Q: The target is an Archease domain-containing protein from Methanoregulaceae.

Target sequence: MGFTELSHTADVKIQVSAPTLNALFSDAFEALMQVMYGKDRRGGTRREFTLHADNNESLLVDFLSEVLFISEVDGLVFSRADITICREELHAVLDGEPFDPSRHAGGTEVKGISYSGLSISHDTNGYMLDILLDV

Starting nanobody: QVQLQESGGGLVQPGGSLRLSCAASGSSSNIDRMGWYRQAPGKQREQVATITSGGGLIYADSVKGRFTISRDNAKNTVYLQMNSLKPEDTAVYYCNARYFVDRGKREVSWGQGTQVTVSS

Predicted starting complex, target first:
């Protein structure tokens, strides 16, 4: 009988509260970067893009997925995102640095951003987000 | 494996237009995004435009308003309409796709590139 049960990582659920939609997205970005790369992330290299999607939930998923893609393809780790959202358009300026194994290798690989259980709600106290990172 | 084939590059005068195409084949049902990067000689490659499986559109600020990405789902093909071309747009344009493989792991495929040259 030749098999071994491998350990597996449970997906990571992130909950965010913020007073504005911009801050909600920025905090979700921070959570993603901390899960993947930890807290010692620095600037020096800029990336900038504009994103359009049909609603805030799609906008968030596409934003975080683009951050993941740029990070993977360009070998960058981001420390800051300046985000402006108007209607269903997002402008992002990302600041980061090349991946450094001595500082960034201890985190968890994120395979994707899940729509499962995704919600953004808004009341008089601000915005709330539940989002699942697929690891 | 997803394979990508670009076409549509060429030589054009400033202010002109080109349309690039990128056809995906292979196990293309698991693609979650397709798009374009470009690289000029001696420069780092840079993002140009992306379309996601949910229809989201992403543009680099340097091309927003001049370039339009679109998709024909029946043909698994994305297009980049490039208007108001400038010498600064001269580069090799690479199609890319991100897709799922076994056990939820994602891979990125790149095309071989198509040359766009904008000059008088």

A: All structures and binding effects described here are computed predictions, not measurements.

Q: With residues numbered sequentially along each chain, tell me plainly whether G56Y helps or harms the nanobody's binding.

A: It harms predicted binding badly. The binder's G56, in CDR2, only grazes target H52 and D62, and with tyrosine there the nanobody has no reliable placement on the target. The ring may not fit so close to the target, or the loop may need glycine's flexibility. The starting design remains the parent.

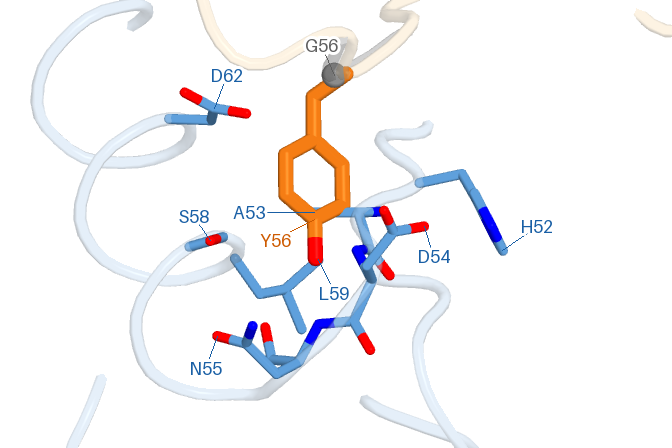
G56Y overlaid on the parent's pose near target H52, D54, L59 and D62, with the old side chain gray, the new one orange and target residues blue. These views use one predicted model apiece and draw its polar contacts as dashes; some don't hold up in repeat predictions, and the text doesn't count them.

Q: Would you expect K105Y to loosen this binder's hold on the target?

A: Yes, the predicted hold loosens. Binder K105, in CDR3, has no lasting contact, and tyrosine merely brushes target E109 and K111. Binder R106 gains a hydrogen bond to the backbone of target V110, while binder R98 loses its salt bridge to target E72. The ring seems to shift the loop while finding little to rest against, and it is not kept.

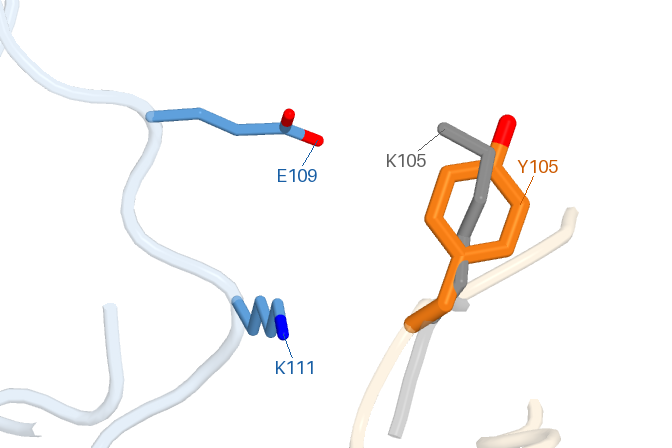
K105Y beside target E109 and K111.

Q: Is the N30S variant a weaker or stronger partner for the target?

A: Apparently neither, going by the prediction. Neither asparagine nor serine at this CDR1 position keeps a contact with the target. The bridge from binder R98 to target E72 disappears here too, which suggests that its loss alone does not explain K105Y. The parent is unchanged.

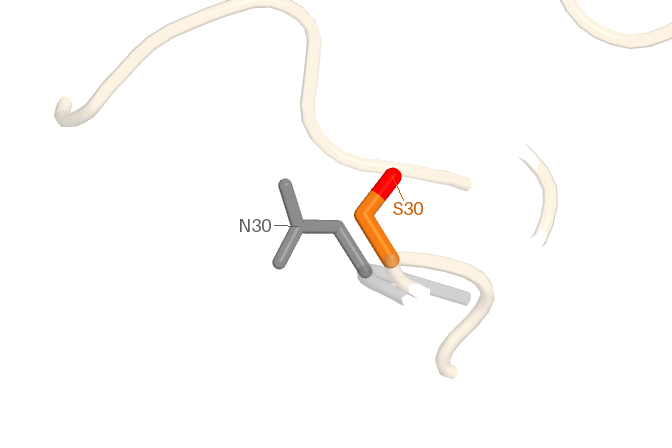
N30S, with no target residue near enough to draw.

Q: Does T52I help or harm binding?

A: It is predicted to harm it. Binder T52, in CDR2, both rests against and hydrogen-bonds to D62 on a target helix. Isoleucine still touches D62 but has no hydroxyl to offer the carboxylate, a likely reason for the decline. Binder Y59 also loses its backbone hydrogen bond with target T50, and binder Y37 and D61 lose their packing against target V73 and E48, respectively. Threonine stays.

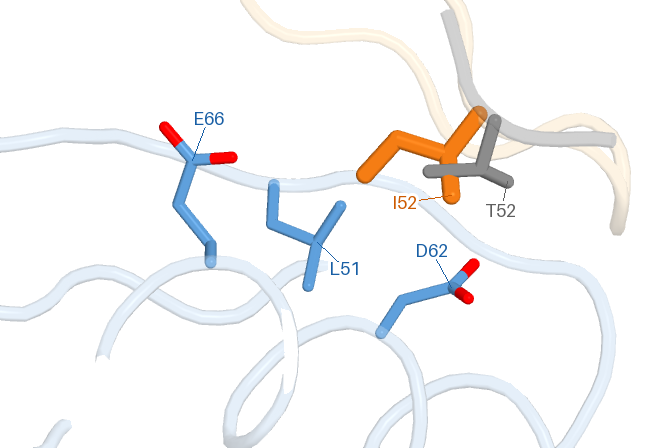
T52I with target L51, D62 and E66.

Q: Would you expect R33W+L57N+R103W to loosen the hold?

A: Yes, severely, and the prediction settles on no trustworthy complex. In the parent, CDR1 residue R33 forms a salt bridge with target E66 and lies against target F69. Binder L57 pairs backbone to backbone with target H52, and binder R103 has no steady partner. Tryptophan cannot replace the charge at 33, a plausible cause, but the three mutations cannot be judged separately here. None is kept.

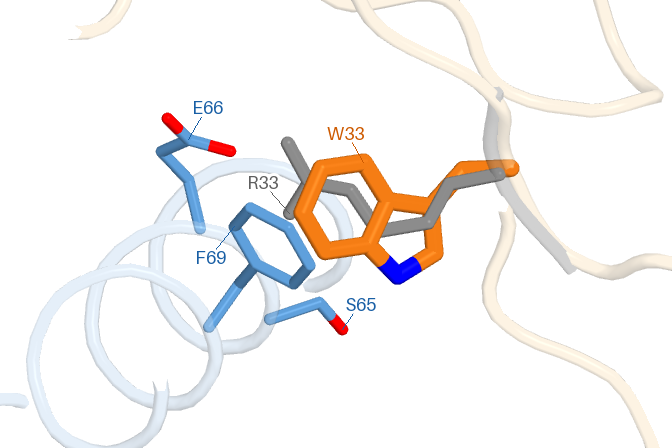
R33W overlaid on the parent's pose, with target S65, E66 and F69.

Q: Is the R103Y+K105D+V108I variant a weaker or stronger partner?

A: Stronger, it appears from the prediction, and it becomes the parent. All three mutations lie in CDR3. Binder positions 103 and 105 have no steady contact beforehand, but now Y103 skims target K111 and D105 forms a salt bridge with it. Binder I108 keeps valine's contact with target F69 and also reaches target E72, although binder R98 loses its bridge to that glutamate. An acid facing a lysine and a slightly larger hydrophobe against the helix both make chemical sense, but the gain belongs to the set.

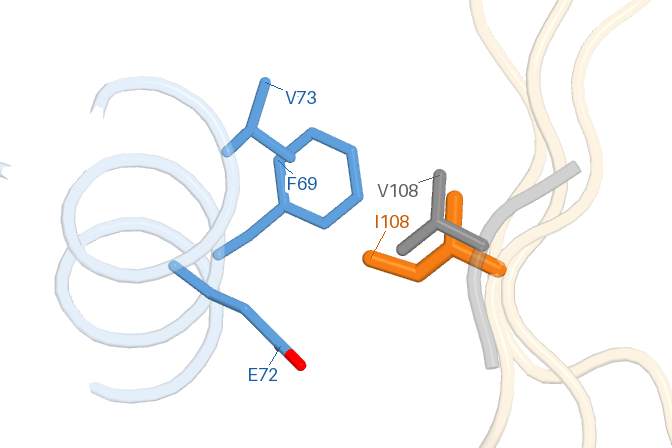
V108I with target F69, E72 and V73.

Q: Tell me plainly whether R33V helps or harms this new parent.

A: It harms predicted binding greatly. Valine is short and uncharged, and it loses both the salt bridge to target E66 and the contact with target F69. Binder R98 takes up a bridge to E66 and a hydrogen bond to the backbone of target S65, but that appears to be a poor substitute. The parent keeps R33.

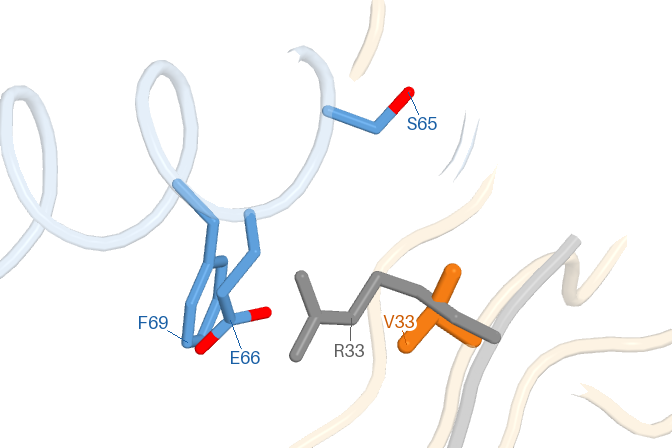
R33V with target S65, E66 and F69.

Q: Would R33L+I58V+D105S be expected to loosen the binder's grip?

A: Yes, the modelled grip is far looser, with no dependable binding arrangement. The mutations remove the charges that pair binder R33 with target E66 and binder D105 with target K111. They also shorten I58, the CDR2 residue nestled against target F49, L51 and E66. Given R33V, losing the arginine could be enough, though the other two may contribute. The parent stands.

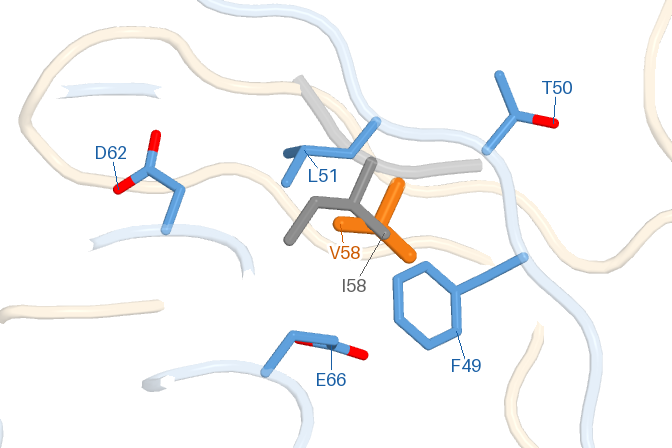
I58V with target F49, T50, L51, D62 and E66.

Q: Does T52S+I58V+Y59D make a weaker or stronger partner?

A: A much weaker one, by prediction, and its position on the target is uncertain. These CDR2 residues of the parent each have a job: T52 bonds to target D62, I58 covers target F49 and L51, and Y59 pairs with the backbone of target T50. Serine and valine each remove a carbon, and aspartate favors an extended strand less than tyrosine does. Together they may undermine the pairing with the target's strand, but no single cause can be picked out. All are dropped.

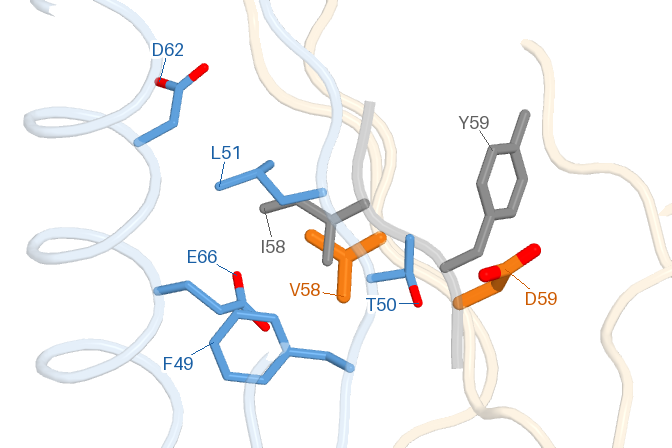
I58V and Y59D with target F49, T50, L51, D62 and E66.

Q: Does R33K help or harm binding?

A: It does large harm in the prediction. Lysine retains the salt bridge to target E66 and the contact with target F69, while the binder's framework residue Q47 loses its hydrogen bond to E66. That change only partly accounts for so large a drop. Arginine's broad, flat guanidinium group may organize this patch in a way that lysine's amine cannot. R33 stays.

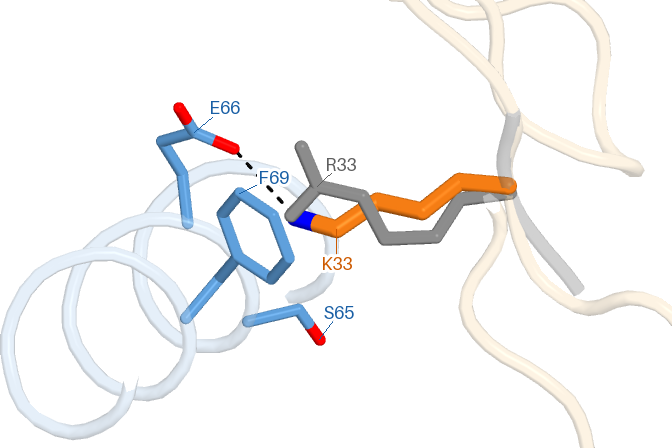
R33K with target S65, E66 and F69.

Q: Would you expect N30G to loosen the hold?

A: No, it is predicted to tighten it, and N30G joins the parent. Binder position 30 has no steady contact before or after, so the contacts do not explain the gain. Since serine made no difference in the starting design, glycine's particular backbone freedom may help CDR1 settle, though that is conjecture.

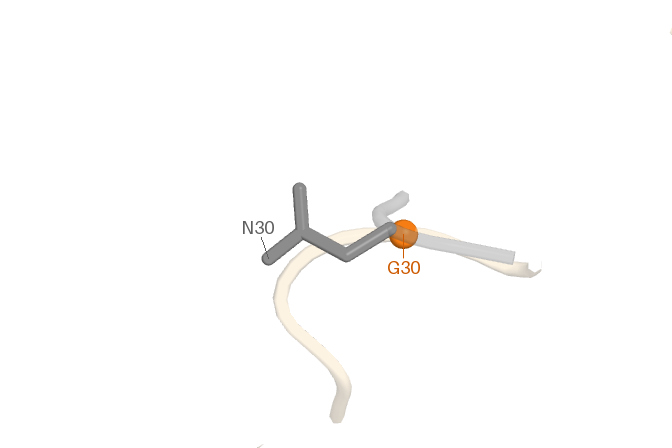
N30G, with no target residue within drawing range.

Q: Is the R98K variant a weaker or stronger partner for the target?

A: Stronger, as modelled. In this parent, CDR3 residue R98 only brushes target F69. Lysine packs against that ring and forms a salt bridge with target E72, recovering contacts that arginine makes in the starting design. The slimmer side chain may fit the altered CDR3 better. R98K is carried forward.

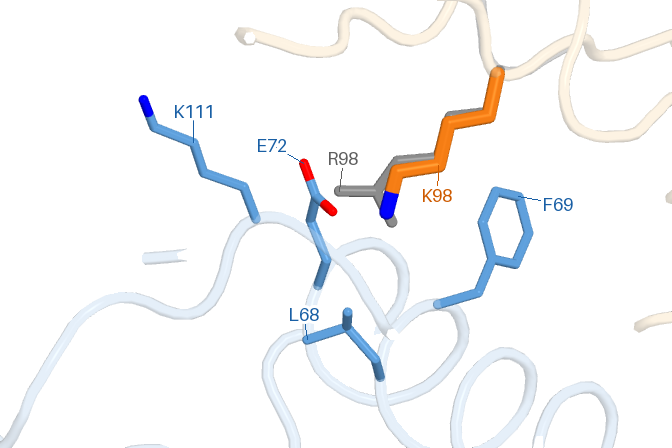
R98K with target L68, F69, E72 and K111.

Q: Tell me plainly whether D105E helps or harms.

A: Neither, really, as predicted binding is about the same. Binder E105 preserves the salt bridge to target K111 and adds some packing against it, to no clear benefit. The site seems to accept an acid of either length. The parent keeps D105.

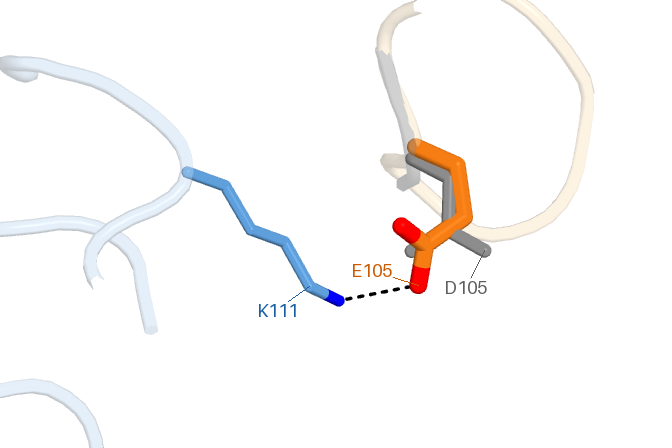
D105E beside target K111.

Q: Would you expect R33K to loosen the hold now that the parent carries G30 and K98?

A: Yes, the computed hold loosens. Here binder R33 hydrogen-bonds to the backbone of target S65, lies against target E66 and F69, and forms its salt bridge with E66. Lysine keeps all of this except the packing against E66. It falls short in both parents despite keeping the bridge, which suggests that arginine's shape matters along with its charge. R33 is retained.

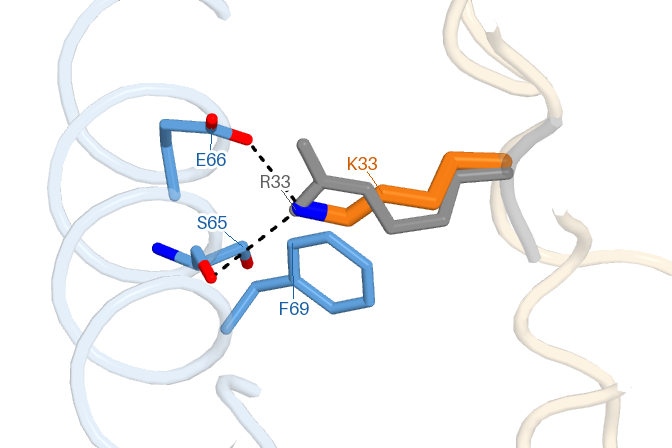
R33K in the updated parent, with target S65, E66 and F69.

Q: Is the G104S variant a weaker or stronger partner?

A: Apparently neither, in the prediction. Glycine and serine at this CDR3 position both make only glancing contact with target K111. Binder R106 gains a contact with target G112 without a clear payoff. There seems to be room for a small side chain, but the parent stays as it is.

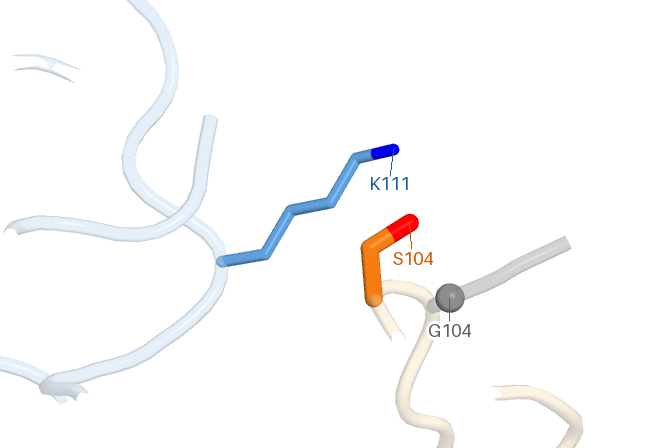
G104S beside target K111.

Q: Does D102P help or harm binding?

A: Neither, according to the prediction. This CDR3 position has no lasting target contact as aspartate or proline, and the loop appears to tolerate both the lost charge and the stiffer backbone. The mutation is not adopted.

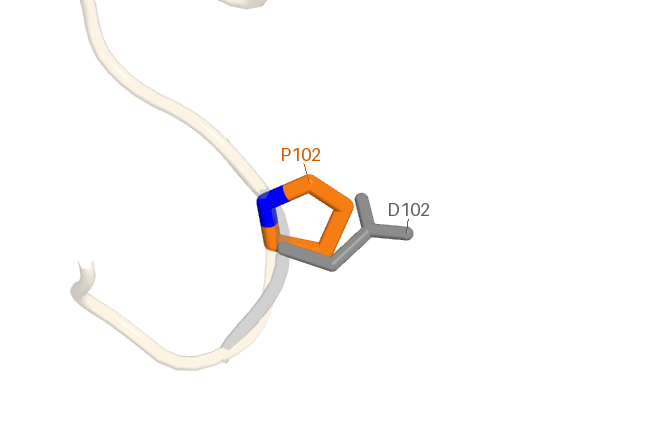
D102P, with no target residue close enough to show.

Q: Which design is best overall?

A: The one carrying N30G+R98K+R103Y+K105D+V108I. It is predicted to bind far better than the starting nanobody, and its interface is modelled with confidence.

Its sequence: QVQLQESGGGLVQPGGSLRLSCAASGSSSGIDRMGWYRQAPGKQREQVATITSGGGLIYADSVKGRFTISRDNAKNTVYLQMNSLKPEDTAVYYCNAKYFVDYGDREISWGQGTQVTVSS

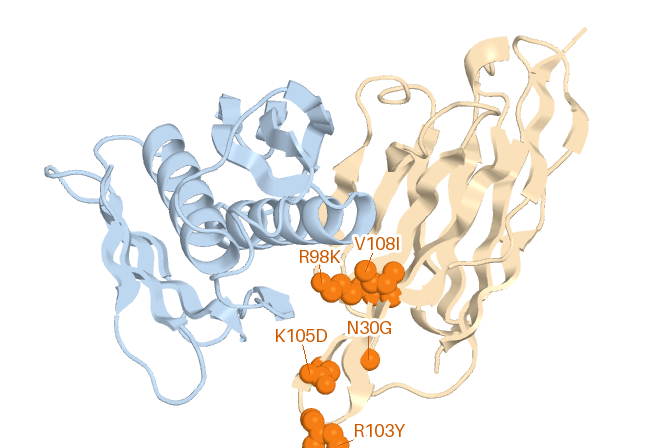
The final complex, with the target pale blue, the binder pale orange and side chains that differ from the start as orange spheres.

Q: What does this target want from a binder?

A: The predictions favor meeting the acids on the target's helix while covering its hydrophobic F69 and V73. That means arginine at binder 33 and glutamine at 47 for target E66, threonine's hydroxyl at binder 52 for target D62, and lysine at binder 98 for target E72. Binder Y37, I108 and W110 supply the hydrophobic cover.

Along the target's strands, the favored design pairs the backbones of binder L57 and Y59 with target H52 and T50, and sets binder I58 against target F49 and L51. Binder D61 hydrogen-bonds to target T50 and H91, while binder K64 and R106 form salt bridges with target E89 and D134, respectively, though none of those three is varied. Either acid at binder 105 suits target K111, and glycine is favored at binder 30.

The predictions argue against replacing binder R33, even with lysine, against isoleucine at 52, and against tyrosine at 56 or 105. Shortening binder I58 also deserves caution, although that evidence comes only from combined mutations.